Fitting a nanobody to an archaeal DUF4258 protein

How can a binder cover greasy side chains and bare backbone while accommodating the charges around them? That is the problem on this target, a DUF4258 domain-containing protein from Nitrososphaerota incertae sedis, possibly represented here by a single domain. Every structure and binding outcome below comes from a model, and none from measurement.

Target sequence: MPVRKIRIILTNHCKARAVERYVTTQDISKIISNPVQTIYDEERQNYKSFGKAEKPPYPEQPYLVAIHNKINTSVRVITVMWTDKGGLKIIGFNKI

Starting nanobody: EVQLVESGGGLVQAGGSLRLSCVASGIIIKDHIIAWYRQPPGNERDWVATIGGDKTVYADSVKGRFTVSRDNAKNTLYLQMNSLEPEDTATYYCWDHFERIWGQGTLVTVSS

Modelled complex:
Amino acid sequence: MPVRKIRIILTNHCKARAVERYVTTQDISKIISNPVQTIYDEERQNYKSFGKAEKPPYPEQPYLVAIHNKINTSVRVITVMWTDKGGLKIIGFNKI
Amino acid sequence: EVQLVESGGGLVQAGGSLRLSCVASGIIIKDHIIAWYRQPPGNERDWVATIGGDKTVYADSVKGRFTVSRDNAKNTLYLQMNSLEPEDTATYYCWDHFERIWGQGTLVTVSS
């Protein structure tokens, strides 16, 4: 089967957060394409995905979280943030 | 300016208890995600516990012995440490997730 590329669309909010937080488009692409875990937020009706960075801009916060819509041929990423193990647990991740 | 100031550290015998405080200024702690970390002598900083909203999570090594609480009126976070072991000896730091700042730390020494 051919590997399909997911078209990643950043909202204006996400672009602003990525600049402020030193998140590259490559960082986002990695966690969208190969997240450690994706969970669904029933209340907000969106998805949250996380991955561990190789060169995090904040060493104490090596995990990147993206909030996004359902992934199919494309995905809209709403915001991104760096966090640590405790933050992942607070957000609801359990495959840390 | 945002500041976090830890206090309450000291020398305590194994099996004893100690309560640490983290007083915040420049933020409202109930609106932030704040963590306790500790750095044992000669080692890296280890995560201890995190509070955000109404949730609190703990490292496995401290579950059942340590409790985080918050006094919003005093803008202060507490770490209650019970059944202390020599391995809990460390400088304890609070850390604000959003501002990405550390306090200066408070030393806890647990003697056998």

Numbering runs sequentially along each chain and follows no antibody scheme. On the target, a helix presents Gly86, Gly87, Ile90 and Ile91 alongside Lys85 and Lys89. A strand supplies Met81, Trp82 and Thr83, and loops add Tyr58, Glu60, Gln61 and Asp84. The nanobody meets this surface with its framework and its variable loops, the CDRs. Each step makes one or more replacements in the running best, initially the starting nanobody, and is compared with it.

What happens when the binder's Ile51 goes to Leu in CDR2 and His97 to Asn in CDR3?

Result: The pair gives a better predicted binder and becomes the running best. Position 51 only grazes the target's Ile90 either way. His97 hydrogen-bonds to the target's Gln61 and rests against Met81 and Thr83, whereas Asn bonds to Thr83 and to Gln61, engaging the latter through its backbone too. A small amide plausibly suits these polar partners, though neither replacement is tested alone.

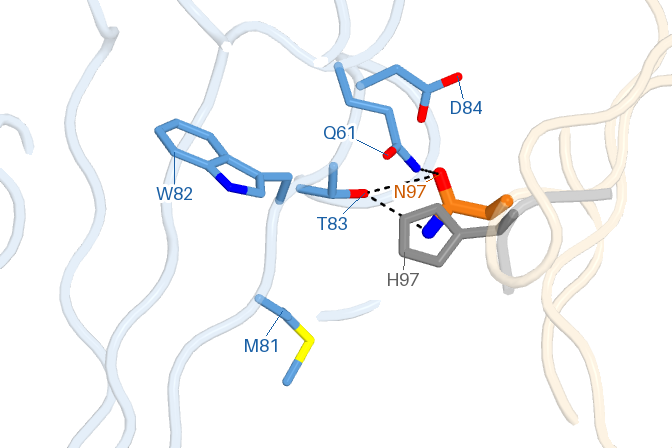
His97 to Asn near the target's Gln61, Met81, Trp82, Thr83 and Asp84, with the old side chain gray, the new one orange and target residues blue. Here and below, any dashes link polar atoms that lie close in one sampled model; the description keeps to bonds found in a majority of the models.

How does Gly52 to Val, in CDR2, fare?

Result: It scores far below the running best. Gly52 lies at the edge of the target's Ile90, and with Val the model cannot place the binder reliably. The loop may need glycine's flexibility or lack room for a branched side chain.

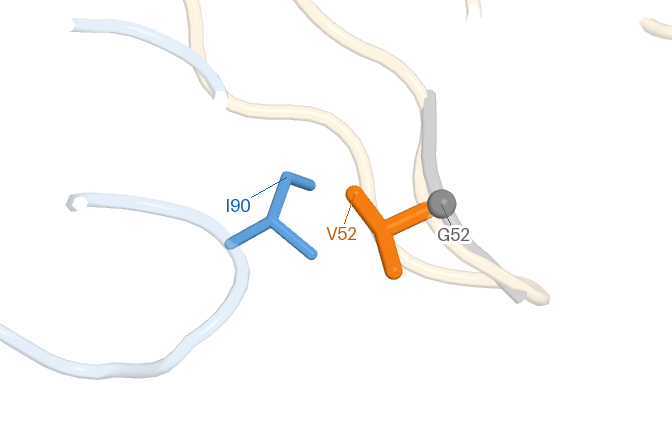
Gly52 to Val beside the target's Ile90, overlaid on the earlier design's pose.

What does Ile33 to Phe do in CDR1?

Result: The design is far more likely to bind, by the model, and Phe33 is carried forward. Ile only brushes the target's Ile90, while Phe lies against Gly87, Ile90 and Ile91. Glycine leaves the helix surface open, so a flat ring can probably settle there and bury the neighboring isoleucines.

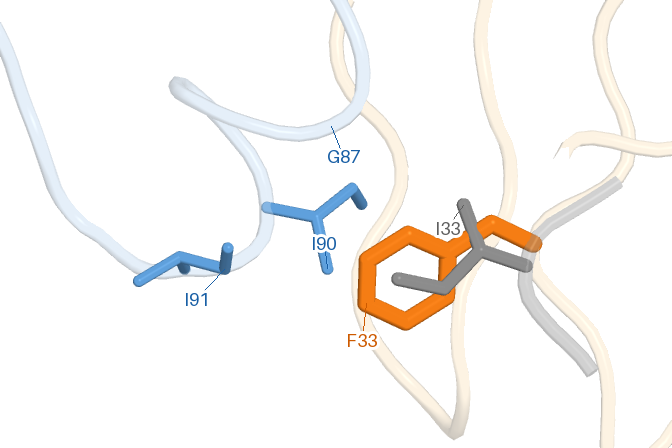
Ile33 to Phe with the target's Gly87, Ile90 and Ile91.

What comes of Gly52 to Tyr in CDR2?

Result: This is a poorer predicted binder and is set aside. Tyr makes fuller contact with the target's Ile90, and the binder's Tyr37 gains hydrogen bonds to Glu60 and Gln61. However, the binder's Phe33 loses Ile91, and its Thr50 loses Gly86 and Ile90. The ring seems to win its place at its neighbors' expense.

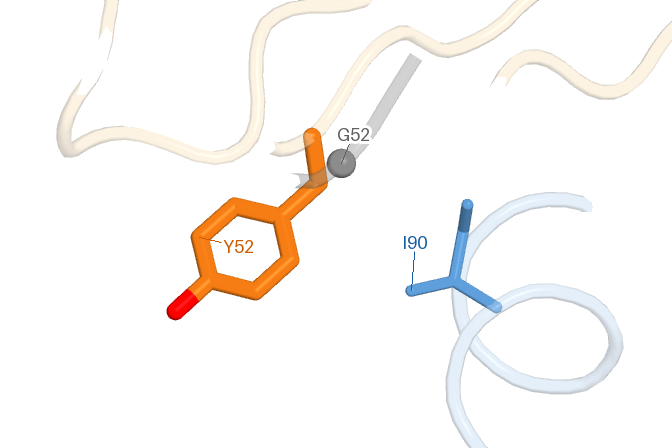
Gly52 to Tyr next to the target's Ile90.

How does the binder respond to Phe33 to Glu with Asn97 to Asp?

Result: It falls far below the running best, with no dependable placement on the target. A carboxylate replaces the ring covering the target's Gly87, Ile90 and Ile91, and another replaces the amide bonded to Gln61 and Thr83. Burying charge is costly, and the target's Asp84 may repel nearby acids, but either replacement could be responsible.

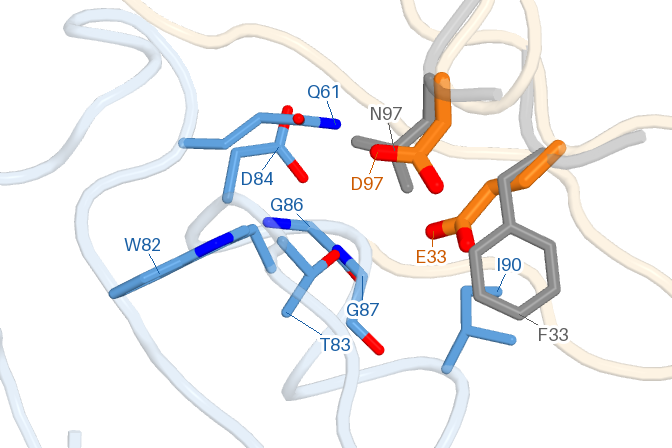
Phe33 to Glu and Asn97 to Asp, overlaid on the earlier pose, near the target's Gln61, Thr83, Asp84, Gly87 and Ile90.

What is the effect of Val57 to Trp in CDR2?

Result: The model makes this design far less likely to bind. Val sits against the target's Gly86, Lys89 and Ile90, whereas Trp leaves the binding geometry uncertain. The space against the helix is probably too shallow for an indole.

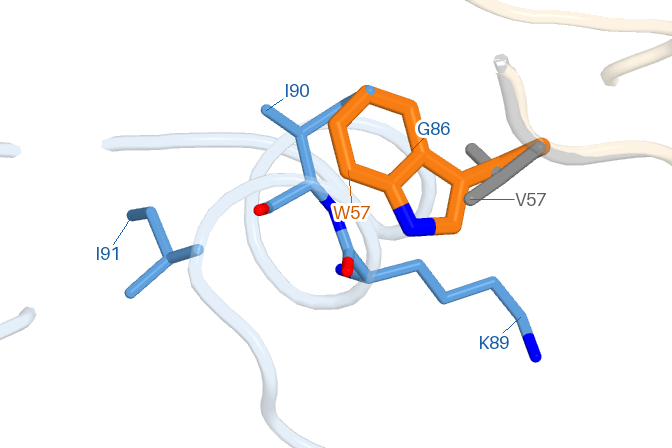
Val57 to Trp, overlaid on the earlier pose, with the target's Gly86, Lys89, Ile90 and Ile91.

And Phe33 to Gly in CDR1, together with Thr56 to Ser in CDR2?

Result: The combination is a much poorer predicted binder. Neither new residue keeps a consistent hold on the target. Since Thr56 only skims the target's Ile90, uncovering Gly87, Ile90 and Ile91 by removing the Phe ring is the likelier cause, though this step cannot separate the two.

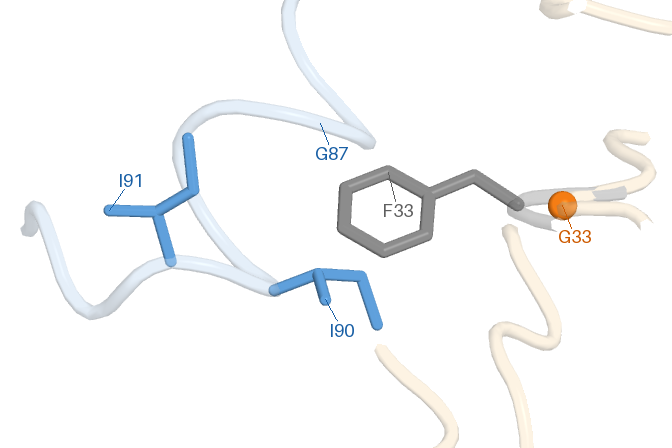
Phe33 to Gly opposite the target's Gly87, Ile90 and Ile91.

Where does Arg100 to Gln, in CDR3, leave the design?

Result: It scores below the running best. Arg lies along the target's Tyr58 and Gln61 and hydrogen-bonds to Gln61; Gln keeps only Tyr58. The binder's Asn97 also lets go of Gln61, bonding to the backbone of Trp82. Length or positive charge may matter at position 100, facing a loop that carries the target's Glu60.

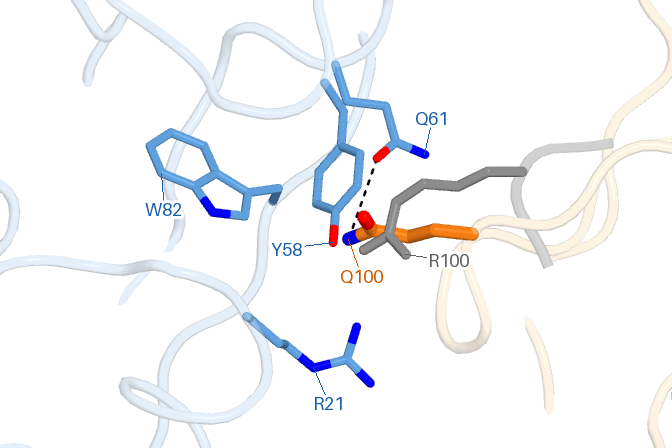
Arg100 to Gln among the target's Arg21, Tyr58, Gln61 and Trp82.

What about the binder's own Tyr58 to Asp, in CDR2?

Result: The prediction is about unchanged, and the running best stays. Neither residue has a lasting contact with the target, which probably explains why such different chemistry is tolerated.

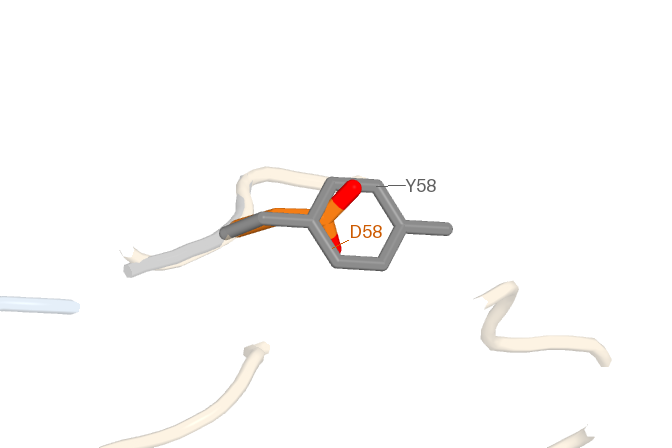
The binder's Tyr58 to Asp, with no target residue near enough to draw.

How does Gly52 to Asn compare?

Result: It is far less likely to bind, by the model, which settles on no clear arrangement. Asn often substitutes for glycine in turns, but here it may crowd the loop or bring a polar group against the target's nonpolar Ile90.

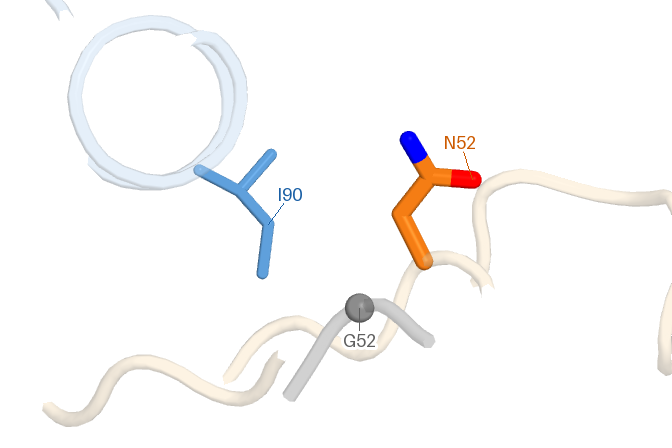
Gly52 to Asn beside the target's Ile90.

What follows from Gly52 to Asp?

Result: This variant scores far below the running best, and its position is uncertain. Where Gly just reaches the target's Ile90, a carboxylate would find a poor partner. Charge cannot be the whole story, since Val and Asn also fare badly, while the larger Tyr costs less.

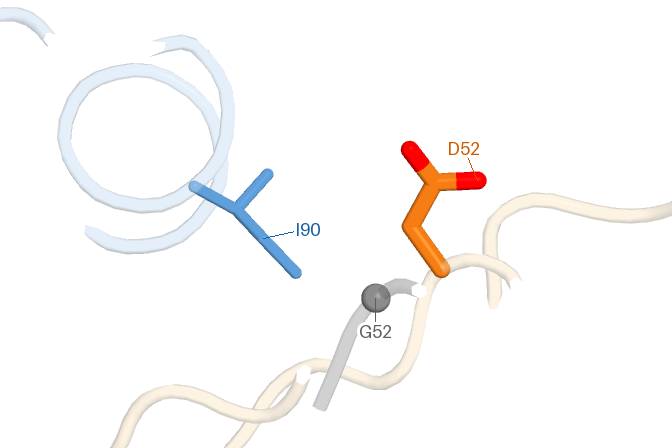
Gly52 to Asp beside the target's Ile90.

What if Phe33 to Leu, Thr50 to Ile and Lys55 to Asn are made together?

Result: They give a far poorer predicted binder that the model cannot dock convincingly. All face the target's helix: Phe33 covers Gly87, Ile90 and Ile91, Thr50 meets Gly86 and Ile90, and Lys55 leans on Ile90 while bonding to the backbone of Lys89. Losing the ring, the hydroxyl or the long lysine could each contribute.

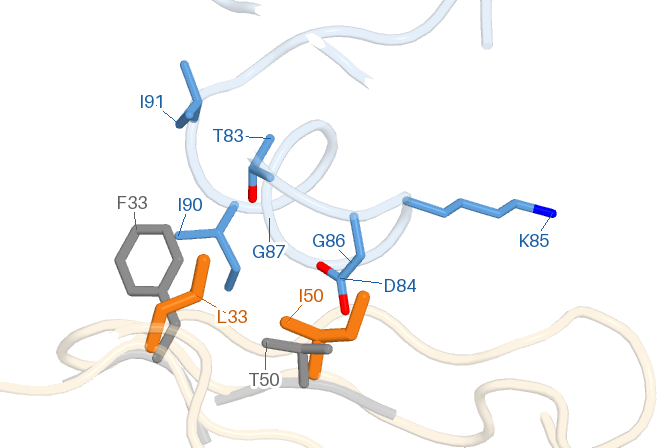
Phe33 to Leu and Thr50 to Ile, overlaid on the earlier pose, near the target's Asp84, Gly86, Gly87, Ile90 and Ile91.

How do Ile34 to Met in CDR1 and Leu51 to Ile in CDR2 fare?

Result: The design scores level with the running best and is not adopted. Position 34 stays clear of the target, and position 51 remains at the fringe of its Ile90. This hints that Asn97 matters more than Leu51 in the first step.

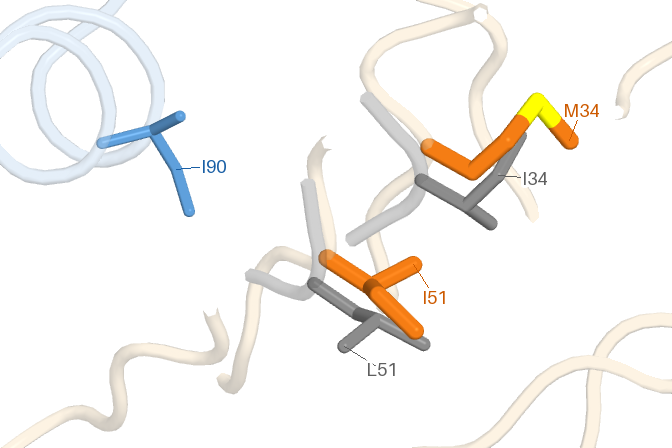
Leu51 to Ile and Ile34 to Met, shown with the target's Ile90.

What does Arg100 to Val do?

Result: By the model, binding becomes far less likely, and no trustworthy complex emerges. Short, branched Val can neither donate Arg's hydrogen bond to the target's Gln61 nor, presumably, stretch along its Tyr58. The penalty exceeds that for the longer, polar Gln.

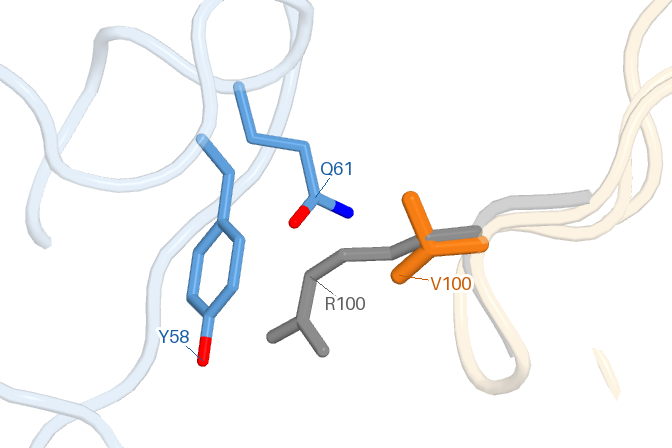
Arg100 to Val, overlaid on the earlier pose, with the target's Tyr58 and Gln61.

What happens with Gly52 to Tyr, Val57 to Ala and Phe98 to Glu combined?

Result: This design scores above the running best and takes its place. Tyr52 rests on the target's Ile90, Ala57 keeps Val's contacts with Gly86, Lys89 and Ile90, and Glu98 just reaches Arg21, where Phe had no regular partner. The binder's Phe33 adds Met81 and its Tyr37 engages Glu60, although Asn97 loses its bonds to Gln61.

Because Tyr52 alone lowers the prediction, its companions evidently matter. Ala may make room for the ring, or Glu may favor the target's positive Arg21, but neither is isolated.

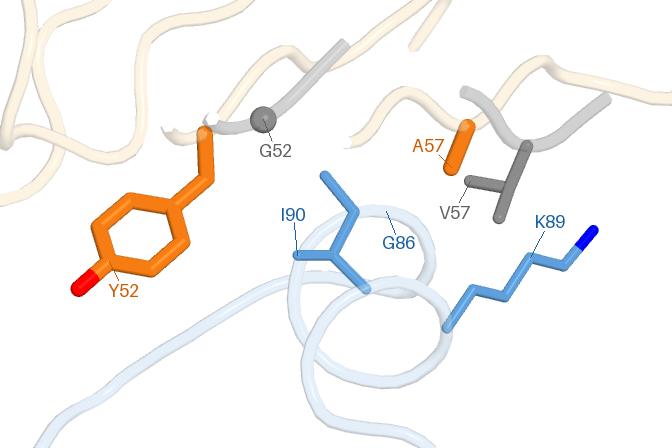
Val57 to Ala and Gly52 to Tyr against the target's Gly86, Lys89 and Ile90.

How does the design take Thr50 to Val, Leu51 to Ile and Glu98 to Tyr?

Result: It becomes a much poorer predicted binder. Val50 still meets the target's Gly86 and Ile90, but positions 51 and 98 lose their faint contacts with Ile90 and Arg21. The binder's Phe33 parts from Met81 and Ile91, and its Arg45 loses a salt bridge to Glu60. A new bridge from the binder's Asp60 to the target's Lys89 apparently does not compensate.

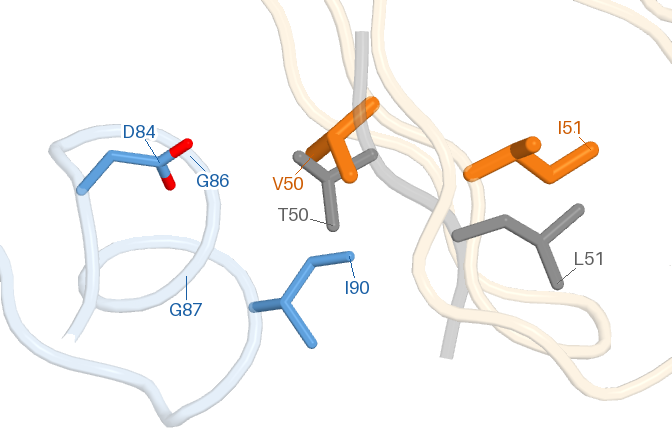
Thr50 to Val and Leu51 to Ile near the target's Asp84, Gly86, Gly87 and Ile90.

What does Thr50 to Val do by itself?

Result: It scores far below the running best, with no reliable fit, so it could account for the previous drop. Thr lies against the target's Gly86 and Ile90, and Val has nearly the same shape, which points to the hydroxyl. No hydrogen bond from it to the target appears, so the contacts leave its role unexplained.

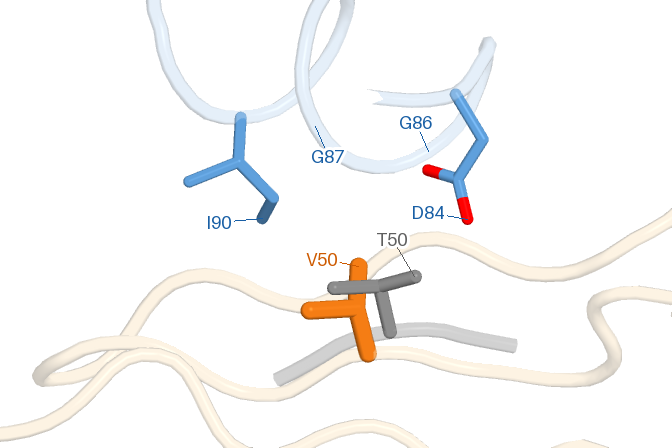
Thr50 to Val with the target's Asp84, Gly86, Gly87 and Ile90.

What comes of Lys55 to Ser and Ala57 to Pro in CDR2?

Result: The pair is far less likely to bind, by the model, and the binder adopts a different pose. Both positions leave the helix bearing the target's Ile90: Ser55 hydrogen-bonds to Asn12 and Lys15, and Pro57 meets those residues and Ala16. Proline may distort the binder's backbone, or Ser may be too short to cover Ile90.

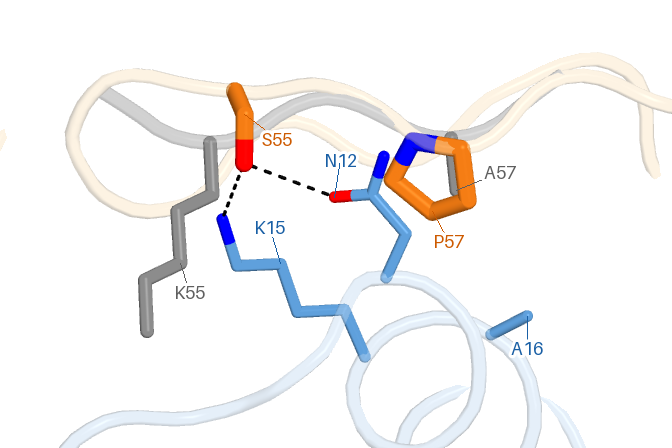
Ala57 to Pro and Lys55 to Ser near the target's Asn12, Lys15 and Ala16, with the old binder overlaid on the new pose.

And what is the effect of Arg100 to Lys?

Result: It is about as good a predicted binder, and Arg stays. Lys keeps the contact with the target's Tyr58 and exchanges the hydrogen bond to Gln61 for one to the backbone of Trp82. Set beside Gln and Val, this suggests that a long, positive side chain matters more than its exact partner.

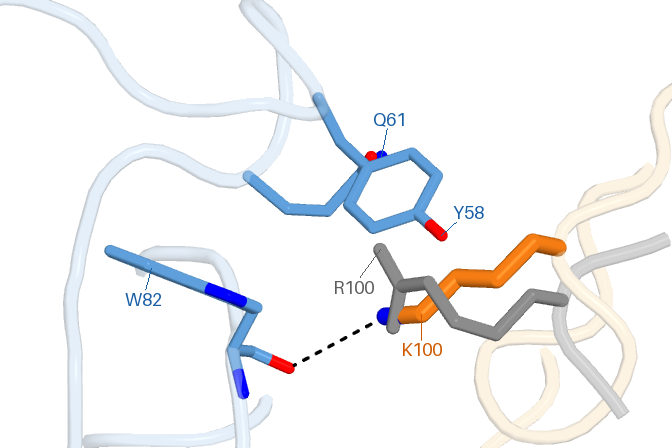
Arg100 to Lys with the target's Tyr58, Gln61 and Trp82.

The best design overall comes from the fifteenth step and carries Phe33, Leu51, Tyr52, Ala57, Asn97 and Glu98. It is a far better predicted binder than the start, and the model is confident of its interface.

Final nanobody: EVQLVESGGGLVQAGGSLRLSCVASGIIIKDHFIAWYRQPPGNERDWVATLYGDKTAYADSVKGRFTVSRDNAKNTLYLQMNSLEPEDTATYYCWDNEERIWGQGTLVTVSS

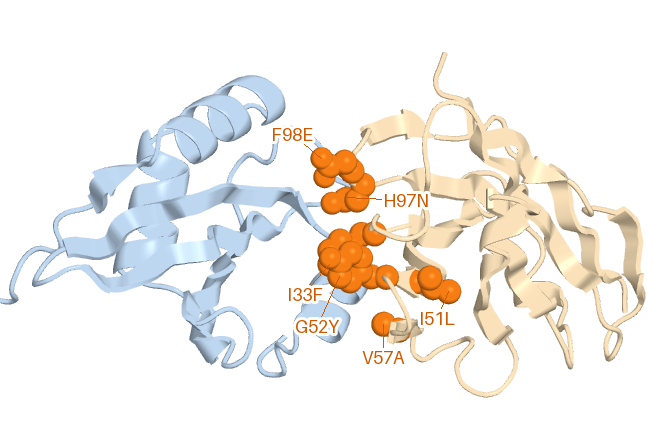
The whole final complex, with the target pale blue, the binder pale orange and side chains that differ from the start as orange spheres.

So what does this target want? At its helix, the predictions favor a flat aromatic ring at binder position 33, covering the target's Gly87, Ile90, Ile91 and Met81. Around Ile90 they favor the binder's Thr50, a small residue at 57, and Gly at 52, or Tyr when accompanied by Ala57 and Glu98. The binder's Lys55 is replaced only in combinations, both of which score far lower.

On the polar side, the predictions favor a long, positive residue at 100 against the target's Tyr58 and, less certainly, Asn at 97, bonded to the backbone of Trp82. The framework's Tyr37, Arg45, Trp47, Trp95 and Trp102 cover the target's Glu60, Gln61 and Asp84 to Gly86, but are never varied. Nor is the binder's Lys63, which sits near the like charge of the target's Lys89.

The predictions disfavor Val at binder position 50, Val, Asn or Asp at 52, Trp at 57, Gln or Val at 100, and every tested combination that gives up the ring of Phe33.